# Antibody variants against a Bradyrhizobium DUF4314 domain-containing protein

Target, a DUF4314 domain-containing protein from Bradyrhizobium: MRKPPFANGDRIRLIAMVDDPAPVAPGTEGTVSGEPTFFDQSWDVPVQWDNGRTLSMVVPPDTAEKI

Starting antibody Fv, numbered sequentially along each chain: VH: QVQLVQSGAEVKKPGSSVKVSCKASGGDFSNRYDSWVRQAPGQGLEWMGWINPKNGETNYAQKFQGRVIITADESSNTAYMELNSLKSEDTAVYYCAKLVVFPGSGGPGQKHLLLVIWGQGTMVTVSS VL: DIVLTQTPLSLPVSLGDQASISCRSSQSLLDSDGKNQLHWYLQKPGQSPKLLIYKASKRLSGVPDRFSGSGSGTDFTLKISRVEAEDLGVYFCSQGLTSEKITFGAGTKLELK

Predicted starting complex, target first:
């Protein structure tokens, strides 16, 4: 089993969100809101962003830092 | 290599039952559901239901509710689909498939389903 | 139930043609994350379906870049920029927006003229 890049409940800050038509802005903070799911060489990471958005990250290529 | 291998073809009489097996091998299937889909000759695809093999939770398409039983044996990576009270219109190829479940950011009830790896299919013929 | 309507049902082509297949949904397939839960499969003759495109536009690893998916909400398109012999078969759209149901379009048969 591969290790997810973040765990449910982690606080994160977005660095970059790639190829999304309506991305969350870099620097936005949020909380990982569920267990990440691995598929097709990427992790789908569900996030509740502090700005009210509920947009998942796809890692890679999206990047964030744990805070 | 990831592979789903199903049991062999079956010929059944109306009113009987069939149970098809689906064994997964060659990969990590943790956090995957098992699903069943059928295809009548020359027709499209029809979803029958899924099972979460970890906890036994099932969900059946309304058309099959009361006639289908989906089970799984997590220790052997094998799922089963039993269809009861067979009719001629149940003649089809029956596929198992793995489901990826995405837990969505909108809350715990926001699961999204994707069929990813399919078995080779099992032909079930129902004739008098 | 979410109904998916594919057009055309049969698409005759010559090798090298561009092909375009439509899938329309009776309800929006946009989830709370802004992702479209619409997927495309190819079933080659005598084979089980194989995933090509997921979440409307994401090509599964190993699928050639001549395949592309687009659209949002209720209207979706699969395009093949230059049809090859290995692309022949039946294309299905599918939705998995909720855990209660998966539904499929009726299929589009891509076949030689």
């Amino acid at each position: 089993m591969r290790k997810p890049p973040f765990a449910n409940g982690d606080r994160i800050r977005l660095i970059a969100m790639v190829d999304d038509p309506a991305p969350v802005a870099p620097g936005t903070e949020g909380t990982v809101s569920g267990e990440p799911t691995f598929f097709d060489q990427s992790w789908d990471v569900p996030v509740q962003w502090d700005n009210g958005r509920t947009l998942s990250m796809v890692v890679p290529p999206d990047t964030a830092e744990k805070i | 290599q990831v592979q789903l291998v199903q049991s062999g073809a079956e010929v059944k009489k109306p009113g009987s039952s069939v149970k098809v097996s689906c064994k997964a091998s060659g990969g990590d299937f943790s956090n995957r559901y098992d699903s069943w889909v059928r295809q009548a000759p020359g027709q499209g695809l029809e979803w029958m239901g899924w099972i979460n093999p970890k906890n036994g939770e099932t969900n059946y398409a309304q058309k099959f509710q009361g006639r289908v039983i989906i089970t799984a044996d997590e220790s052997s990576n094998t799922a089963y689909m039993e269809l009861n009270s067979l009719k001629s219109e149940d003649t089809a190829v029956y596929y198992c498939a793995k489901l990826v479940v995405f837990p969505g950011s909108g809350g715990p009830g926001q699961k999204h389903l994707l069929l990813v790896i399919w078995g080779q299919g099992t032909m079930v013929t129902v004739s008098s | 139930d979410i109904v998916l309507t594919q057009t055309p049902l049969s698409l005759p082509v010559s090798l090298g043609d561009q092909a375009s297949i439509s899938c329309r949904s009776s309800q929006s397939l946009l989830d709370s994350d802004g992702k479209n839960q619409l997927h495309w499969y190819l079933q080659k003759p005598g084979q089980s379906p194989k995933l090509l495109i997921y979440k409307a536009s994401k090509r599964l690893s190993g699928v050639p870049d001549r395949f592309s998916g687009s659209g949002s909400g209720t209207d979706f398109t699969l395009k093949i920029s230059r049809v090859e012999a290995e692309d022949l078969g039946v294309y299905f759209c599918s939705q998995g927006l909720t855990s209660e149901k998966i539904t499929f379009g009726a299929g589009t048969k891509l076949e030689l003229k």

Every structure and binding outcome here was computed, and nothing was measured.

## Around target Phe39 and Asp40

Variant 1 put threonine in place of both heavy Ser30, which grazed target Met1, and heavy Val116, which lay against target Phe39. It ranked level with the starting design, which remained the reference, the running best on which each variant was built. Both threonines kept those contacts, probably because they resemble the old residues in size.

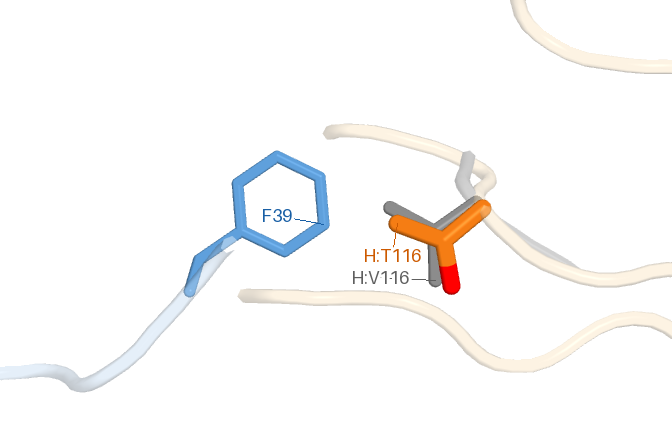
Threonine in place of heavy Val116 by target Phe39, with the old side chain gray, the new orange and target residues blue. These views use one predicted model apiece and draw its polar contacts as dashes; only those that persist from model to model count as bonds in the text.

Variant 2 had threonine in place of heavy Val101, phenylalanine in place of heavy Leu114 and arginine in place of light Tyr54. The valine's backbone had hydrogen-bonded to target Thr37, the leucine and tyrosine had touched target Phe39, and the tyrosine had also bonded to target Asp40. This was a far poorer predicted binder, with no reliable placement on the target. The swaps may have disrupted the fit around Phe39.

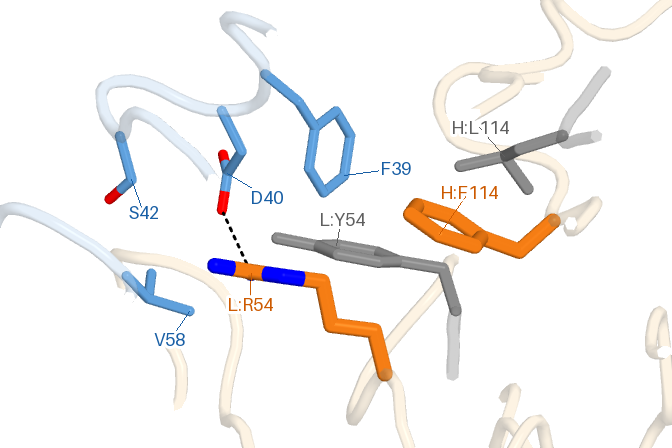
Arginine in place of light Tyr54 and phenylalanine in place of heavy Leu114, with target Phe39 and Asp40.

Variant 3 carried tyrosine in place of heavy Phe102, which contacted target Thr37, Phe39 and Asp44, and asparagine in place of heavy Gly106, which skimmed target Thr54. The ranking hardly moved. Tyrosine kept the Thr37 and Asp44 contacts, suggesting room for a hydroxyl, while asparagine found no lasting partner.

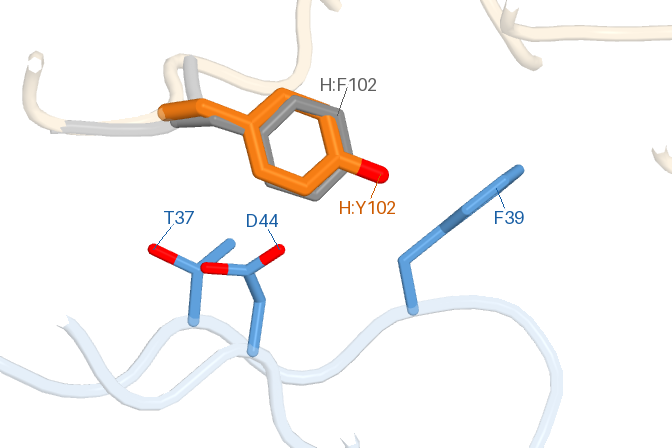
Tyrosine in place of heavy Phe102, with target Thr37, Phe39 and Asp44.

Variant 4 put isoleucine in place of heavy Val116, beside target Phe39; tyrosine in place of light Ser32, backbone-bonded to target Thr54; and histidine in place of light Ser61, hydrogen-bonded to target Asp40. It scored alongside the reference. Isoleucine still met Phe39 and tyrosine lost the Thr54 bond, while histidine kept a backbone bond to Asp40 and reached target Gln41. Gains and losses may have cancelled.

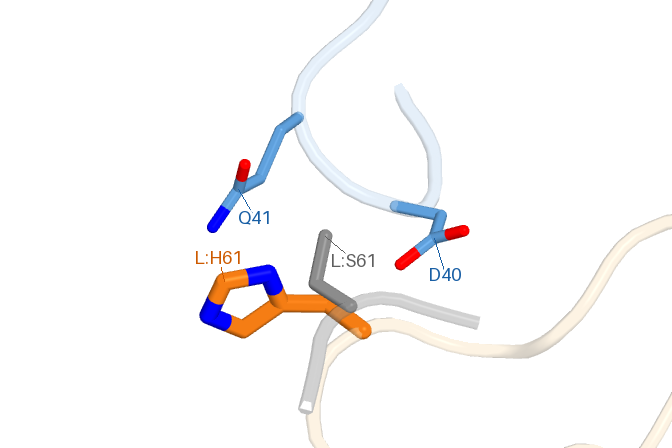
Histidine in place of light Ser61, with target Asp40 and Gln41.

Variant 5 had leucine in place of heavy Arg32, which hydrogen-bonded to the target Phe38 backbone, and phenylalanine in place of light Tyr54, which bonded to target Asp40. It ranked lower. The ring still rested on target Phe39 and Asp40, but both hydrogen bonds were gone, and either loss could explain the decline.

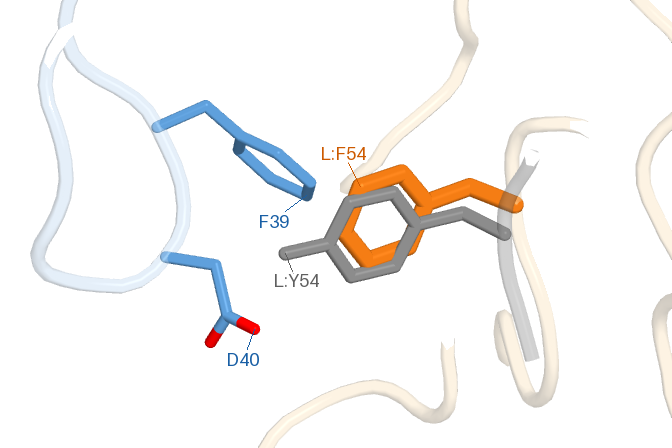
Phenylalanine in place of light Tyr54, with target Phe39 and Asp40.

## The heavy-chain loops and their light-chain neighbours

Variant 6 carried threonine in place of heavy Asp28, which had no regular target partner, and glycine in place of heavy Pro103, which lay on target Pro46. It was a comparable predicted binder. Glycine only brushed the target, but new hydrogen bonds, from heavy Asn31 to target Thr37 and heavy Ser105 to target Ser33, perhaps compensated.

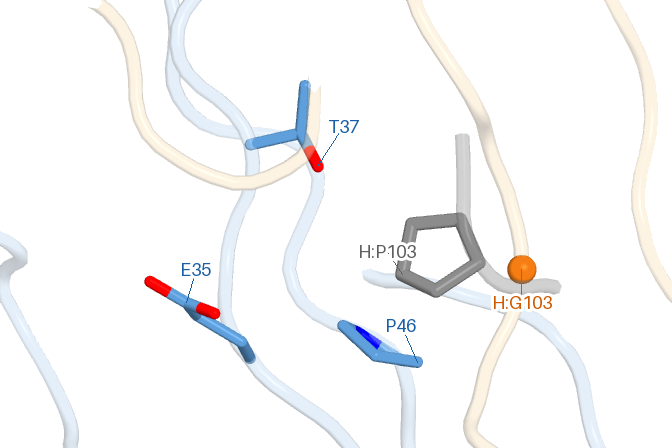
Glycine in place of heavy Pro103, with target Glu35, Thr37 and Pro46.

Variant 7 put tyrosine in place of heavy Arg32, the partner of the target Phe38 backbone, and aspartate in place of heavy Asn52, which lacked a stable contact. It ranked higher and became the reference. Tyrosine kept the Phe38 bond and also leaned on target Thr37, although heavy Val101 and Phe102 lost contacts there. Offering both a ring and a hydrogen-bond donor, unlike leucine, plausibly suited this strand, but the aspartate may have contributed.

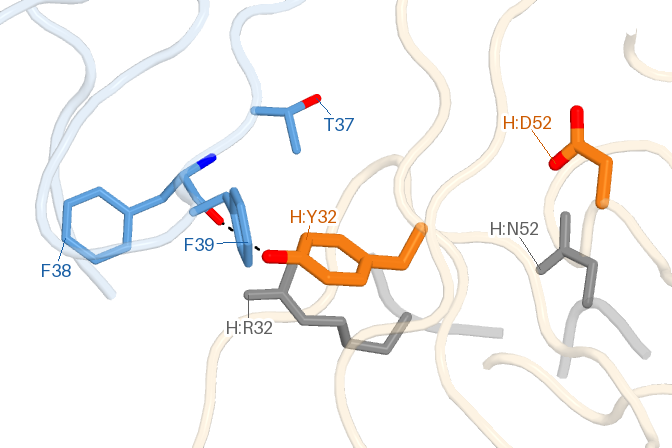
Tyrosine in place of heavy Arg32 and aspartate in place of heavy Asn52, with target Thr37, Phe38 and Phe39.

Variant 8 had isoleucine in place of heavy Asn31, now bonded to the target Pro36 backbone, and asparagine in place of light Ser61, bonded to target Asp40 and Gln41. It scored far below the reference and gave no trustworthy complex. Isoleucine's side chain cannot hydrogen-bond and asparagine may have fitted badly, but neither effect was isolated.

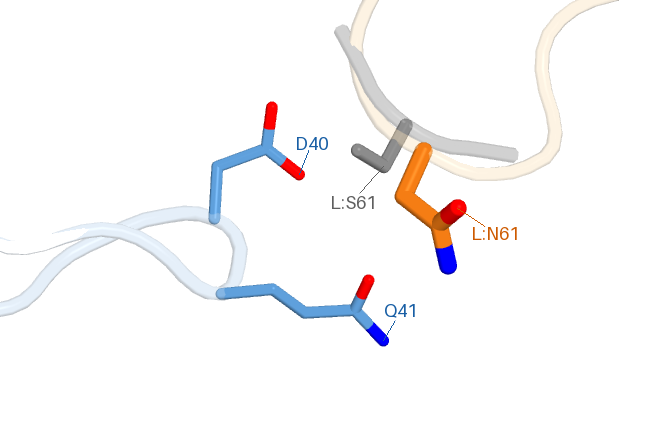
Asparagine in place of light Ser61, with target Asp40 and Gln41.

Variant 9 carried phenylalanine in place of heavy Leu114 and threonine in place of light Leu60. Both leucines had flanked target Phe39, the light one also touching target Asp40. The variant was greatly inferior by the score, and its docking was uncertain. Enlarging one wall around Phe39 while shrinking another may have spoiled a close hydrophobic fit.

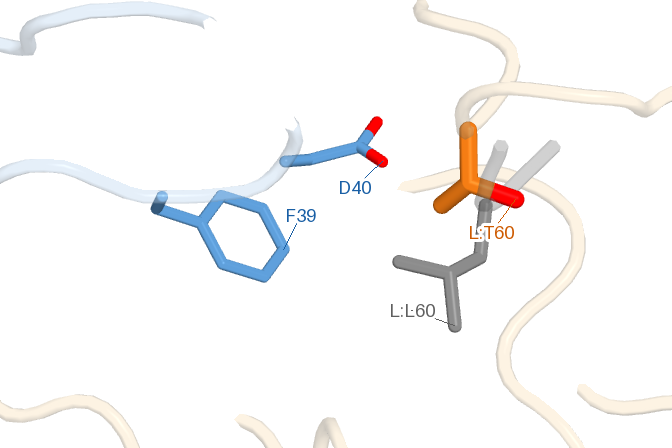
Threonine in place of light Leu60, with target Phe39 and Asp40.

Variant 10 put histidine in place of heavy Gln110, serine in place of light Glu100 and proline in place of light Lys101. None of the old residues consistently touched the target. It was a poorer predicted binder. The new residues made no lasting contact either, so contacts did not explain the result.

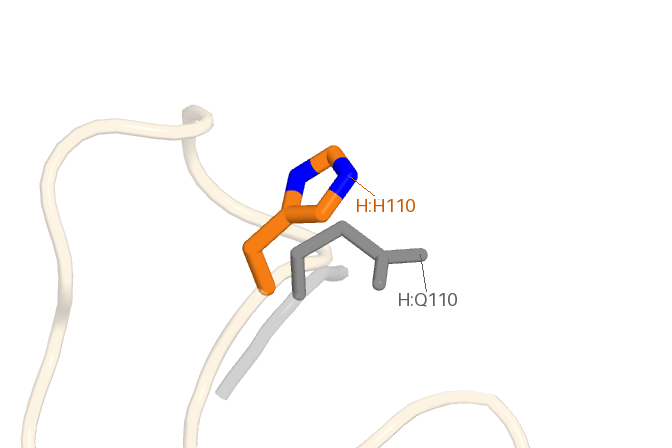
Histidine in place of heavy Gln110, with the old binder overlaid on the new pose and no target residue near enough to draw.

Variant 11 had leucine in place of heavy Phe102, which touched target Asp44, and lysine in place of light Tyr54, which met target Phe39 and Asp40. It ranked far lower and could not be placed reliably. As with arginine earlier, a positive charge near Asp40 seemed no substitute for tyrosine, though other swaps accompanied both.

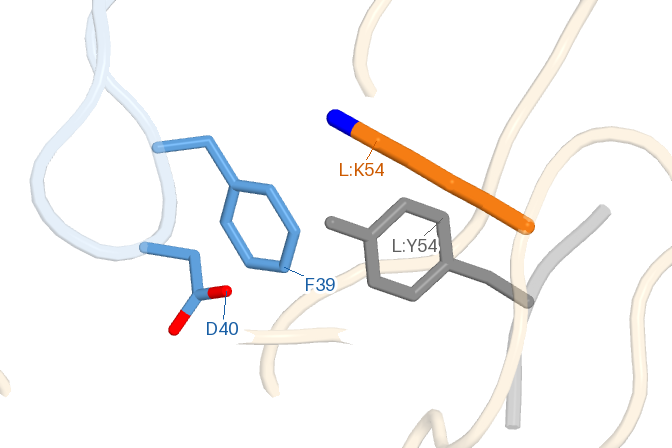
Lysine in place of light Tyr54, with target Phe39 and Asp40.

## The target loops at Pro21, Glu35 and Arg53

Variant 12 carried tyrosine in place of heavy Ser30, aspartate in place of heavy Ser105 and leucine in place of light Gly34. The first had no persistent contact, while the others grazed target Thr54 and Pro21, respectively. Scoring above the reference, it took over that role. Tyrosine lay against target Glu35, leucine covered target Pro21 and Ala22, and aspartate formed a salt bridge with target Arg53 and hydrogen bonds with Thr54. Both charge pairing and added nonpolar contact could have helped.

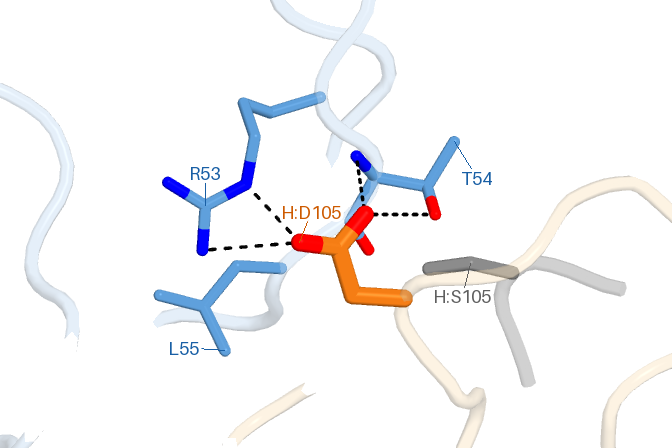
Aspartate in place of heavy Ser105, with target Arg53, Thr54 and Leu55.

Variant 13 put glutamine in place of light Leu30 and tyrosine in place of light Gln37, at positions without stable target contacts. It was superior by the score and became the reference. Neither new residue engaged the target, but heavy Asp105 gained a bond to the target Leu55 backbone and heavy Gly107 one to target Thr54, while light Asp33 lost a salt bridge with target Arg53. The effect was presumably indirect, through loop positioning.

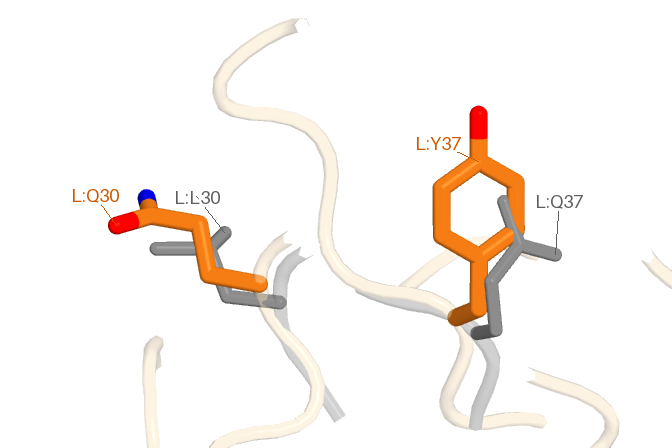
Glutamine in place of light Leu30 and tyrosine in place of light Gln37, with no target residue near enough to draw.

Variant 14 had asparagine in place of heavy Tyr30, leucine in place of heavy Asn31 and isoleucine in place of heavy Gly106. Tyr30 had rested on target Glu35, Asn31 had bonded to that residue's backbone and to target Thr37, and Gly106 had skimmed target Thr54. It scored below the reference. Isoleucine reached target Arg53, but this apparently could not offset losing the Glu35 contacts, the Thr37 bond and the heavy Gly107 bond to Thr54.

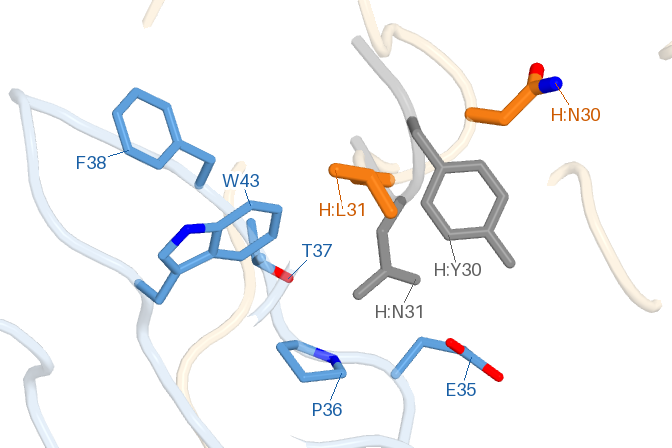
Leucine in place of heavy Asn31 and asparagine in place of heavy Tyr30, with target Glu35, Pro36 and Thr37.

Variant 15 put serine in place of heavy Asp105, which engaged target Arg53, Thr54 and Leu55, and glycine in place of light Leu34, which covered target Pro21 and Ala22. The result was a much poorer predicted binder. Both smaller residues made only glancing contact, and heavy Gly104 and Gly107 lost their backbone bonds to Thr54. The aspartate may have anchored that loop, although the leucine's share was not separated.

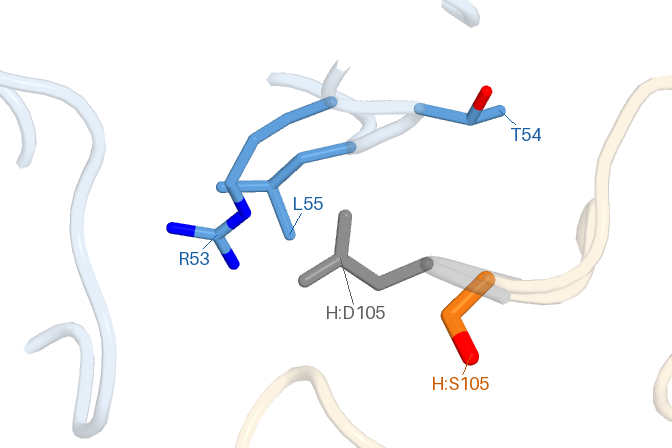
Serine in place of heavy Asp105, with target Arg53, Thr54 and Leu55.

Variant 16 carried three heavy-chain swaps: tyrosine in place of Pro103, which touched target Pro46 and Ser56; leucine in place of Gly104, backbone-bonded to target Thr54; and threonine in place of Asp105, paired with target Arg53. It ranked far lower. Threonine touched Thr54 but made no salt bridge, the bulkier residues scarcely met the target, and the loop's backbone bonds to Thr54 vanished. Lost charge and altered loop shape were both plausible causes.

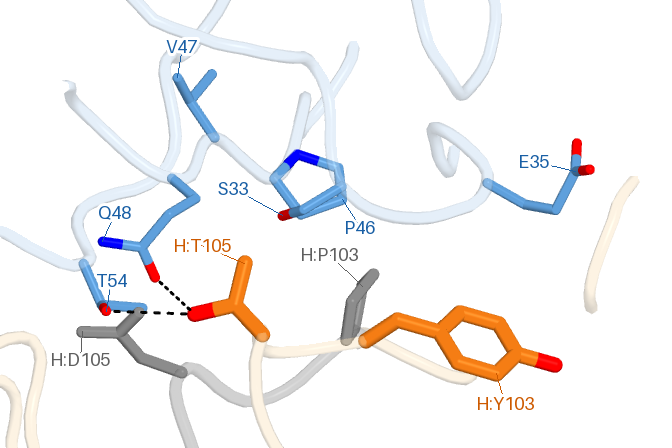
Threonine in place of heavy Asp105 and tyrosine in place of heavy Pro103, with target Glu35, Pro46 and Thr54 and the old binder overlaid on the new pose.

Variant 17 had leucine in place of both heavy Tyr30, which lay on target Glu35, and heavy Asn31, which bonded to target Glu35 and Thr37. It was inferior by the score. Leu30 found no stable partner, and Leu31 merely brushed target Pro36 and Thr37. With heavy Gly106 unchanged, this suggested that the ring, the amide or both mattered in their own right.

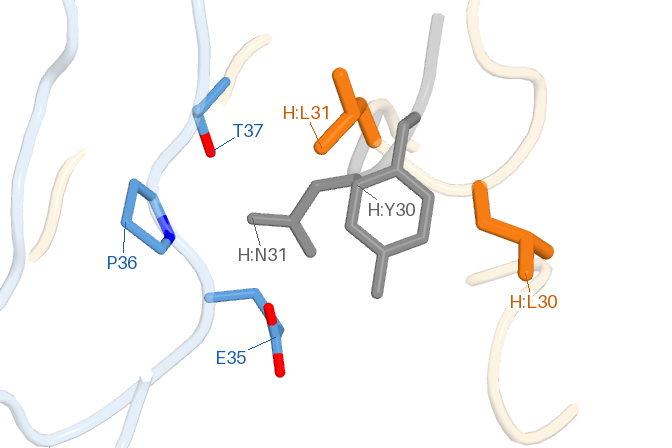
Leucine in place of heavy Asn31 and Tyr30, with target Glu35, Pro36 and Thr37.

## The whole interface

Variant 13 was the best overall, ranking far higher than the start, with a confidently predicted interface. It carried forward heavy Tyr30, Tyr32, Asp52 and Asp105, and light Gln30, Leu34 and Tyr37.

Final sequence: VH: QVQLVQSGAEVKKPGSSVKVSCKASGGDFYNYYDSWVRQAPGQGLEWMGWIDPKNGETNYAQKFQGRVIITADESSNTAYMELNSLKSEDTAVYYCAKLVVFPGDGGPGQKHLLLVIWGQGTMVTVSS VL: DIVLTQTPLSLPVSLGDQASISCRSSQSLQDSDLKNYLHWYLQKPGQSPKLLIYKASKRLSGVPDRFSGSGSGTDFTLKISRVEAEDLGVYFCSQGLTSEKITFGAGTKLELK

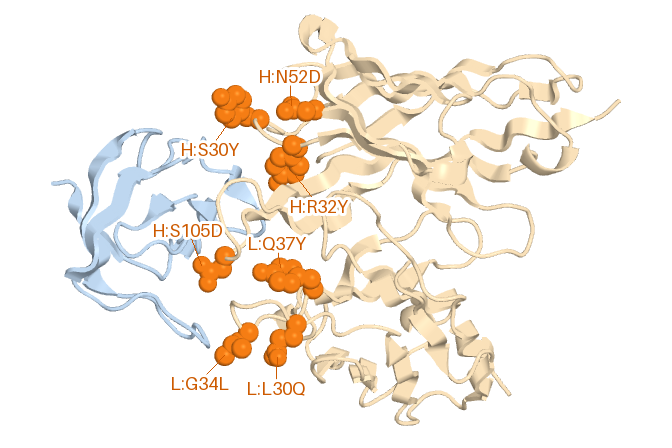
The final complex, with the target pale blue, the binder pale orange and side chains that differ from the start as orange spheres.

The predictions favored a hydrophobic enclosure for target Phe39, made of heavy Val100, Phe102, Leu114 and Val116 with light Tyr54 and Leu60, and hydrogen bonds to target Asp40 from light Tyr54 and Ser61. Along target Glu35 to Phe38, they favored tyrosines at heavy 30 and 32 around a hydrogen-bonding asparagine. Target Arg53 to Leu55 was best matched by aspartate at heavy 105, in a loop rich in glycine and proline. Nonpolar light Leu34 covered target Pro21, beside light Lys35 paired with target Asp20.

Conservative swaps at heavy 102 and 116 were tolerated. The predictions disfavored variants that replaced light Tyr54, put phenylalanine at heavy 114, made heavy 31 hydrophobic or removed the charge at heavy 105, although each of these swaps was tried only alongside others.